# Fitting an antibody Fv to a DUF1284 domain protein

An exposed protein surface that mixes hydrophobic side chains, charges and bare backbone poses an awkward problem: a binder has to cover the greasy parts without stranding polar groups that were satisfied in water. Here the surface belonged to a DUF1284 domain-containing protein from Candidatus Methanoperedenaceae, and the binder was an antibody Fv. Every structure was predicted, and every verdict on binding was computed from those models rather than measured.

Target sequence: MIPKLRGHHLICLHFFKGEGYSEEFIKNIYNVLKNQKMKVADGADDICTKCPNLVEGKCASREYSDEDIRAQDTEALRLLELEPGMVVGWQNIAEMLPPILDEWRARFCNECKYSKVCFG

Starting Fv: VH: QVQLQQSGTELKKPGASVKISCKATGYKITNHAAEWIKQRPGHGLEWIGEIYIRSGLTNYNENFKGKATFTANTSSNTVYMQLSSLTSEDSAVYYCARTGITGTPDYWGQGTLVTVSA VL: DIVMTQSQKFMSTSVGDRVSVTCKASQNIDGVLAWYQEKPGQSPKTLIYSADRRASGVPDRFTGSASGTDFTLTITNVQSEDLAEYFCQQYASDPNTFGGGTKLEIK

Here is the predicted structure of the unmutated complex.
Amino acid sequence: MIPKLRGHHLICLHFFKGEGYSEEFIKNIYNVLKNQKMKVADGADDICTKCPNLVEGKCASREYSDEDIRAQDTEALRLLELEPGMVVGWQNIAEMLPPILDEWRARFCNECKYSKVCFG
Amino acid sequence: QVQLQQSGTELKKPGASVKISCKATGYKITNHAAEWIKQRPGHGLEWIGEIYIRSGLTNYNENFKGKATFTANTSSNTVYMQLSSLTSEDSAVYYCARTGITGTPDYWGQGTLVTVSA
Amino acid sequence: DIVMTQSQKFMSTSVGDRVSVTCKASQNIDGVLAWYQEKPGQSPKTLIYSADRRASGVPDRFTGSASGTDFTLTITNVQSEDLAEYFCQQYASDPNTFGGGTKLEIK
């Protein structure tokens, strides 16, 4: 089965350096990223299923509400010109990131706790 | 105004090689994969493979390993395919295409006819 | 390799008709299938991706559908400009593979 990824995961996981909420969460990310194709998700995705912050299908982290995360997803999909349900190539996204990355970083990465890991 | 302009018709002898160019305008080739497709009369379309120009990663159909080689020149915004050790079975129209985010072509070149005859 | 089979090589129809071009995959491809149109003297054009999503600029009389490993391109209200060869392609796994094509003739 082709794994499902929400909008901000389609961008941010290209910079994944093995840091996350738990060992199980990190292992799930590595397993998902072995795939060459991804399906665009609306809301919680196959990464979220192993996230300790997932409560009743919603993200409930200390720093970000579910609405905050969904707003990030919406902007990621706008920048990539994607819609939920589309199948996309993982490496094809990687090739298209540079033109949008400055805008993405300016909007979402300045306050992100992983910013120095992703770009450091 | 994305366009892919391929080099012209090639007439070759068996055993020769040919290098087909595919010049892109309207986008930077480092921002999209490119792929190559062979079309012989009566054989439909065959996927030769793809190149991810920024990373240098190439992916060849097993049937074309040793036959086809992809390269790119980012300074001229041009992708190339070389075919080696030509036989009559290599006589075909060859297309380059830009691979869209979905993993399918979104723009195609006009095709390059290669004819191999003794 | 995943084999894509278009069992009908030729089809004939009339303007205004409804016609269906079929394609079968040799294994599950999770709907990761495209349809291409090649008109005489022109390069191929992408019509459908992801089995049922129309590419930009493609008229809504072109519809893609899937049932398991059976895929269908349906053209309603056929127009004279629909004279073309139609190919399916799986792009779920390397190597991407095409069907053999179906030539649509219009009376």

Numbering runs sequentially along each chain, without an antibody scheme. Each step was compared with the parent sequence, meaning the best design up to that point.

## 1. Heavy-chain G103E and light-chain Y91R

G103 in CDR-H3 grazed target N92, while Y91 in CDR-L3 lay against target K37 and hydrogen-bonded to it through its own backbone. The predicted effect was strongly negative, and the parent sequence stayed.

E103 hydrogen-bonded to the backbone of target G89, and heavy-chain I101 lost its own bond there. R91 put a positive charge beside target K37. Both competition for G89 and charge repulsion plausibly contributed.

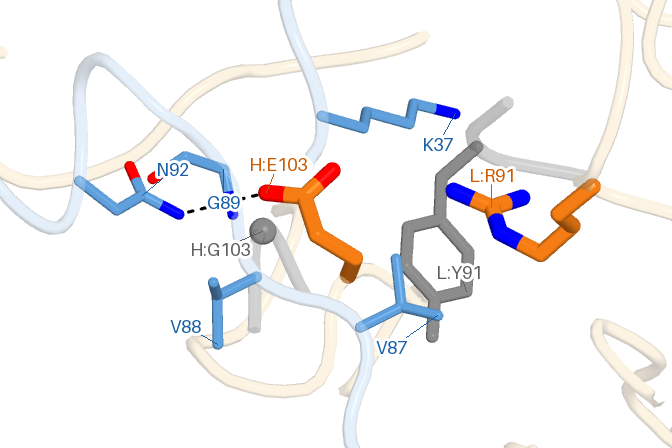
Heavy-chain G103E and light-chain Y91R near target K37, V87, V88, G89 and N92, with old side chains gray, new ones orange and target residues blue. In every panel, a dashed line is a polar contact in that particular model; the text follows the consensus of the predictions, so the two can differ.

## 2. Heavy-chain Y52M/S55H

In CDR-H2, Y52 rested on target Q91 and E95, which S55 only brushed. The pair was predicted to be severely damaging and was dropped.

No reliable binding arrangement emerged. Losing a flat ring against the target helix, or crowding it with histidine, might explain that.

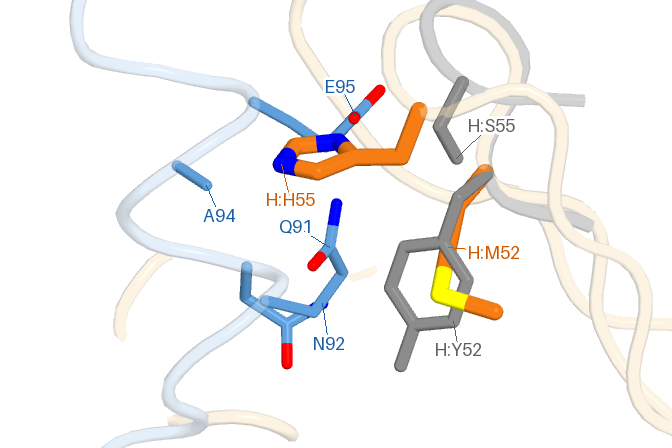
Heavy-chain Y52M/S55H overlaid on the parent pose, near target Q91, N92, A94 and E95.

## 3. Light-chain R53S/Y91A

R53 in CDR-L2 formed a salt bridge with target E83, hydrogen-bonded to the P84 backbone and leaned on M86. Y91 lay against target K37. The substitutions were predicted to be tolerated, with no real gain, so the parent sequence remained.

S53 hardly reached target M86, while A91 kept the backbone bond to K37. Apparently neither the salt bridge nor the tyrosine ring was essential.

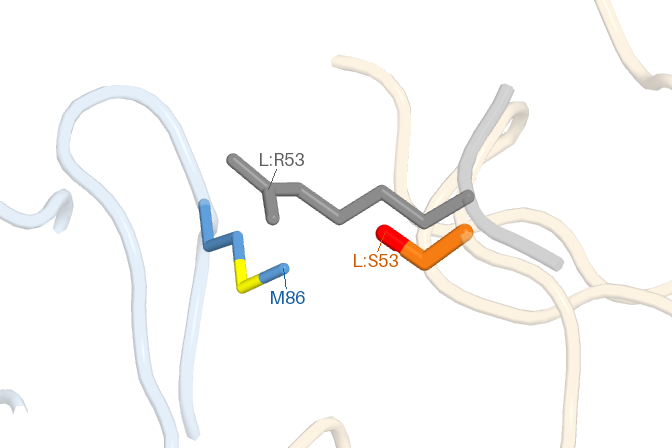
Light-chain R53S beside target M86, with the old binder overlaid on the new pose.

## 4. Heavy-chain T102I and light-chain Y49R/R53K/Y91F

T102 in CDR-H3 skimmed the target strand from M86 to G89. Framework Y49 and R53 both touched target M86, R53 also paired with E83, and Y91 met K37. This variant underperformed badly in silico and was discarded.

I102 settled against target V87 and F91 kept its backbone bond, but K53 made no salt bridge and R49 nearly left M86. Replacing a ring with a charge beside that methionine was one possible cause.

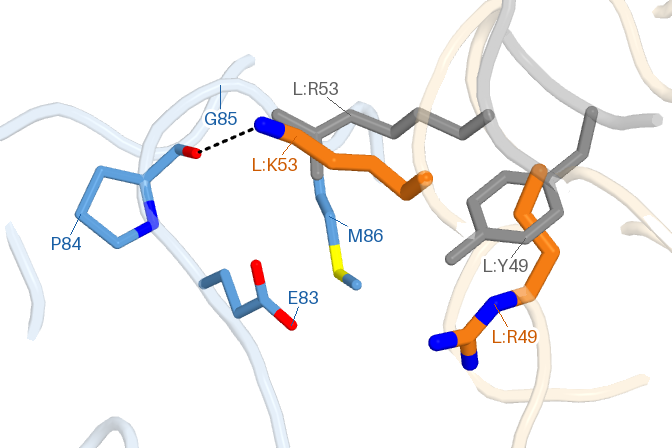
Light-chain Y49R/R53K near target E83, P84, G85 and M86.

## 5. Light-chain V32P/Y91F

V32 in CDR-L1 touched target V87, and Y91 again started against target K37. The predicted effect was sharply negative, leaving the parent sequence in place.

The model could not place this variant with confidence. Proline may have distorted CDR-L1, although a cost from Y91F could not be excluded.

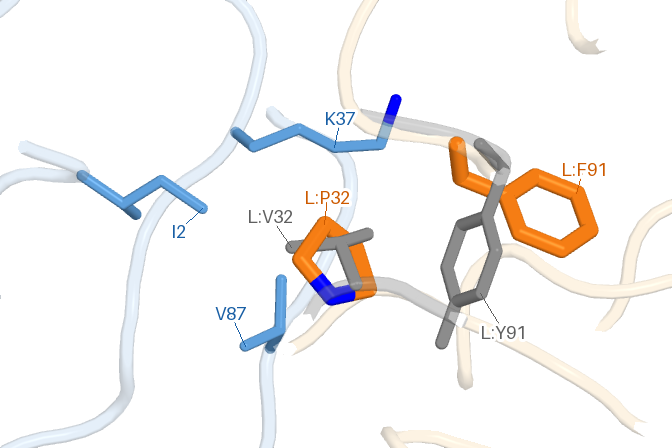
Light-chain V32P/Y91F overlaid on the parent pose, near target I2, K37 and V87.

## 6. Heavy-chain G100K/I101V

In CDR-H3, G100 lightly touched target N92 and M96. I101 nestled among target L80, L82, I93 and M96 and made a backbone-to-backbone hydrogen bond with G89. The pair was predicted to be harmful and was not kept.

V101 held the G89 bond but lost both leucines, and K100 only grazed N92. The loss may have come from thinner packing, from giving up glycine's flexibility, or both.

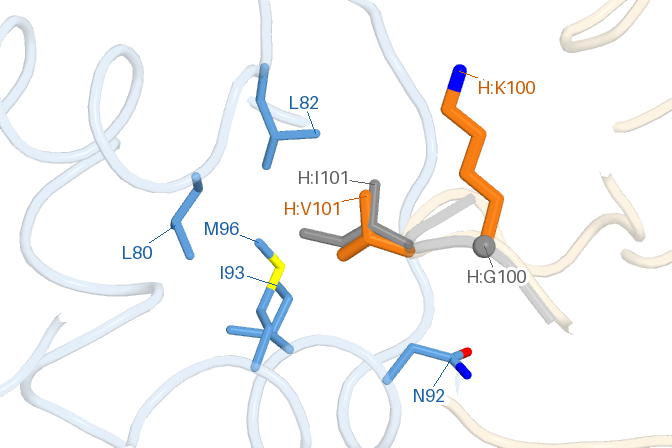
Heavy-chain G100K/I101V near target L80, L82, N92, I93 and M96.

## 7. Heavy-chain R54N/T102H and light-chain R53G/A92L

R54 in CDR-H2 lay on target P98 and bonded to E95 through its backbone, while T102 skimmed the target strand. R53 paired with target E83, and A92 brushed K37. The combination was predicted to be very damaging and was set aside.

With no dependable model of the complex, the failure could not be traced to any one substitution.

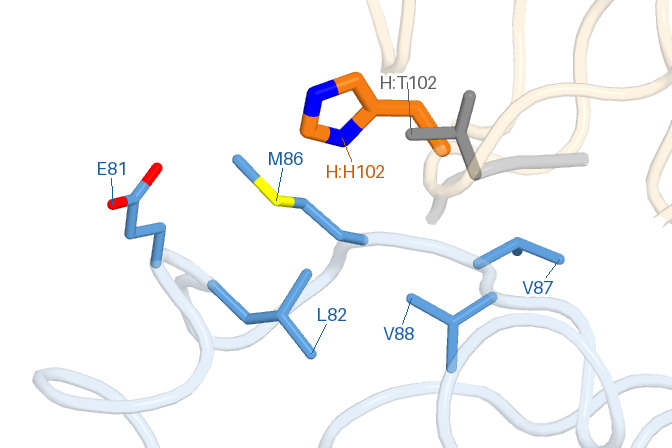
Heavy-chain T102H near target E81, L82, M86, V87 and V88.

## 8. Heavy-chain Y52F/I101P

Y52 rested on target Q91 and E95, and I101 occupied the hydrophobic patch beside target G89. This variant outperformed the parent sequence in silico and replaced it.

F52 added contact with target N92. P101 kept L82, M96 and the G89 bond, necessarily through its carbonyl, since proline has no amide hydrogen. It lost L80 and I93, so full coverage of the patch seemed unnecessary. Proline may have stiffened the loop usefully, though F52 could equally have supplied the gain.

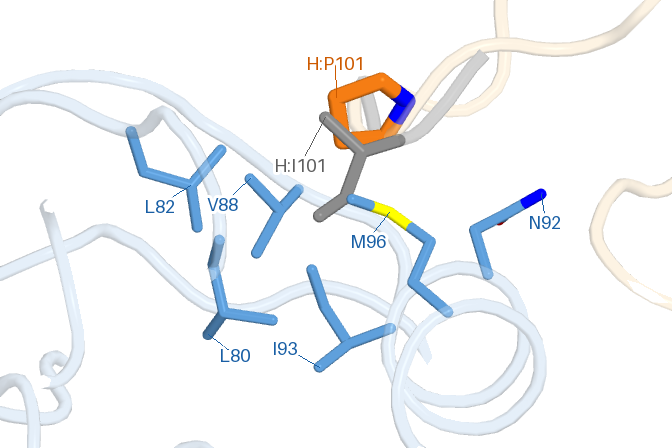
Heavy-chain I101P near target L80, L82, V88, N92, I93 and M96.

## 9. Heavy-chain K28T and light-chain V32A

K28 in CDR-H1 had no stable contact with the target, whereas V32 touched target V87. The changes were predicted to be harmless but no improvement, and were not carried forward.

T28 stayed out of contact and A32 still reached V87, suggesting that a methyl group sufficed. Light-chain D30 gained hydrogen bonds to target I2 and K39, without a net benefit.

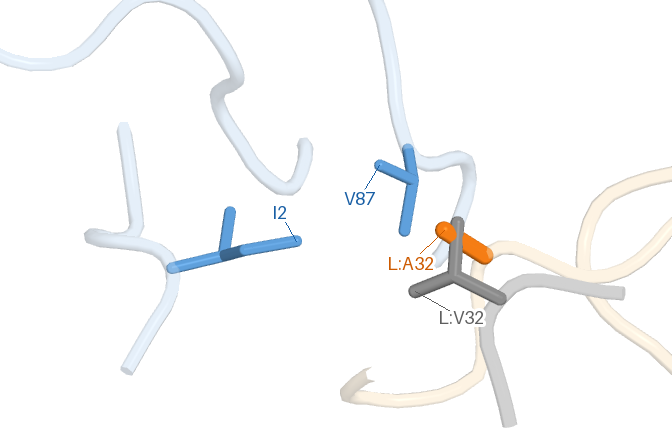
Light-chain V32A near target I2 and V87.

## 10. Heavy-chain F52H/G103Q

F52 covered target Q91, N92 and E95, while G103 just reached K37 and N92. The variant fell far short, underperforming the parent sequence in silico, and was dropped.

H52 lost contact with N92. Q103 hydrogen-bonded to target N92 and the G89 backbone, while heavy-chain P101 lost both L82 and its G89 bond. As in step 1, a long polar side chain at 103 appeared to displace its neighbor.

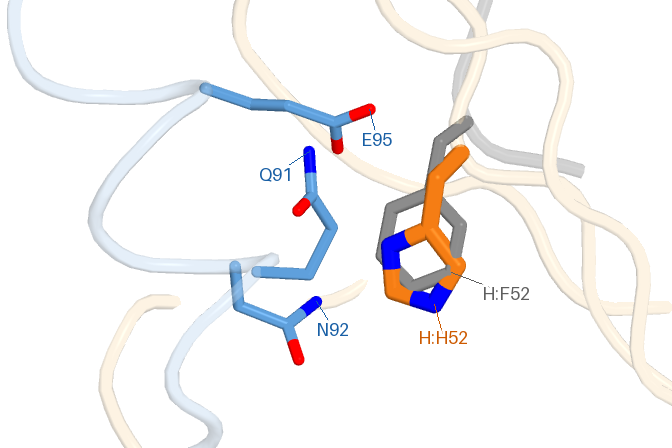
Heavy-chain F52H near target Q91, N92 and E95.

## 11. Heavy-chain G103A and light-chain R53F

G103 sat at the fringe of target K37 and N92. R53 contacted target E83, P84 and G85. Together the substitutions were predicted to be advantageous, and both entered the parent sequence.

A103 touched target K37 without disturbing the G89 bond. F53 gave up the salt bridge and lay over target G85 and M86, while light-chain S50 gained a hydrogen bond to the V87 backbone. A ring probably suited this flat, largely nonpolar stretch, though its share of the gain was not isolated.

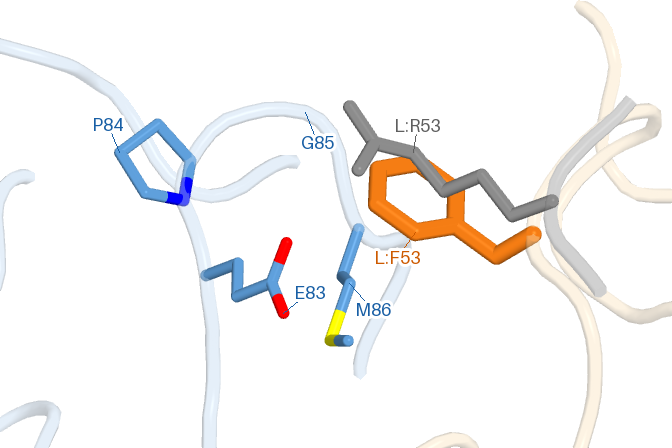
Light-chain R53F near target E83, P84, G85 and M86.

## 12. Heavy-chain N31Y/L57D/G100P and light-chain V32A

N31 touched target P99, L57 touched Q91, G100 grazed N92 and V32 met V87. The set was predicted to be highly harmful, so the parent sequence stood.

No trustworthy complex was obtained. Since V32A had been tolerated earlier, suspicion fell on the heavy-chain changes, such as forcing proline into a glycine position.

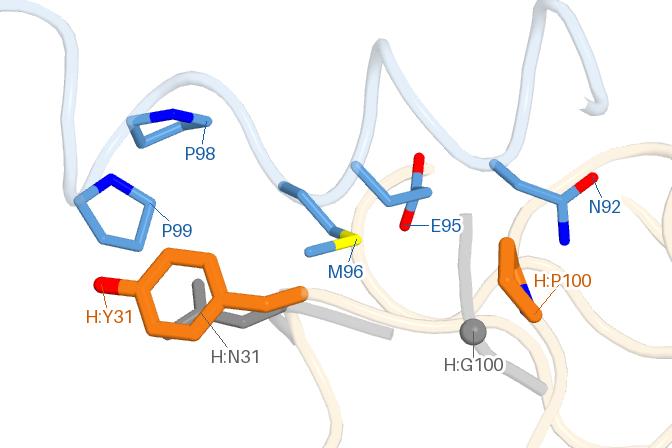
Heavy-chain N31Y/G100P overlaid on the parent pose, near target N92, E95, M96, P98 and P99.

## 13. Light-chain D30A/S50R

D30 hydrogen-bonded to the backbone of target M1 and I2. S50 sat against target M86 and V87, bonding to the latter's backbone. The predicted effect was heavily negative, and neither change was kept.

The binding geometry became uncertain. Alanine could not make aspartate's side-chain bonds, and arginine was probably too large for serine's place.

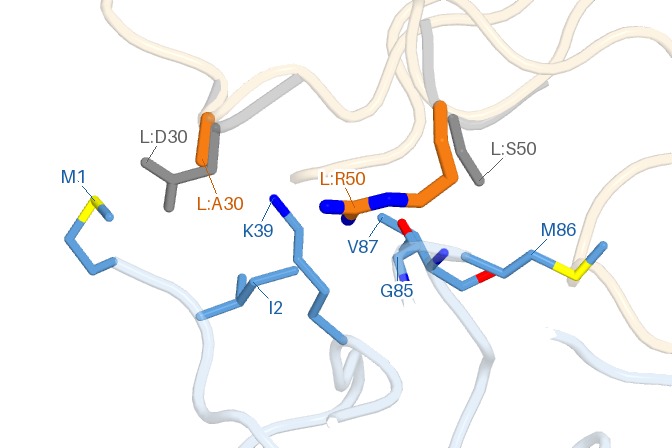
Light-chain D30A/S50R overlaid on the parent pose, near target M1, I2, K39, G85, M86 and V87.

## 14. Heavy-chain H32F and light-chain G31D/V32A/N96Y

Heavy-chain H32 by now only brushed target E95. Light-chain V32 touched target V87, while G31 and N96 made no lasting contact. The set was predicted to be helpful and became the parent sequence.

D31 formed a salt bridge with target K39, and Y96 hydrogen-bonded to K37. F32 and A32 made only slight contact, while heavy-chain R54 and S55 gained hydrogen bonds to target E95. Engaging the lysines was a plausible source of the gain, but no substitution was tested alone.

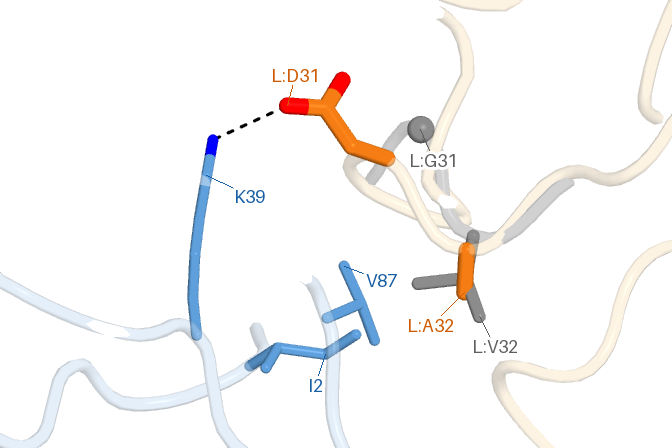
Light-chain G31D/V32A near target I2, K39 and V87.

## The resulting design

The best design came from step 14 and carried heavy-chain H32F/Y52F/I101P/G103A and light-chain G31D/V32A/R53F/N96Y. It far outperformed the starting Fv in silico, with a confidently modelled interface.

Final Fv: VH: QVQLQQSGTELKKPGASVKISCKATGYKITNFAAEWIKQRPGHGLEWIGEIFIRSGLTNYNENFKGKATFTANTSSNTVYMQLSSLTSEDSAVYYCARTGPTATPDYWGQGTLVTVSA VL: DIVMTQSQKFMSTSVGDRVSVTCKASQNIDDALAWYQEKPGQSPKTLIYSADFRASGVPDRFTGSASGTDFTLTITNVQSEDLAEYFCQQYASDPYTFGGGTKLEIK

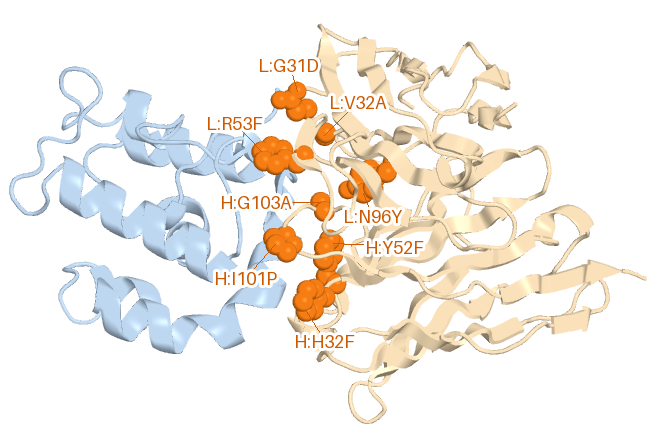
The whole final complex, with the target pale blue, the binder pale orange and side chains that differ from the start as orange spheres.

## What this target wants

On the heavy chain, the predictions favored a compact nonpolar residue at 101 that covered target L82 and M96 while keeping the backbone bond to G89, flanked by glycine at 100 and alanine at 103. They also favored phenylalanine at 52 against the target helix, with residues 53 to 55 hydrogen-bonding to target E95.

On the light chain, they favored aromatic rings at 49 and 53 over target M86, a small polar residue at 50, and aspartate at 30 for the target's N-terminal backbone. Target K39 was best met by an acid at 31, and K37 by tyrosine at 96.

The predictions argued against long polar side chains at heavy-chain 103 and, less certainly, against new positive charges at light-chain 49, 50 or 91 and proline at heavy-chain 100 or light-chain 32. All of these preferences came from combined substitutions, so each remains an inference.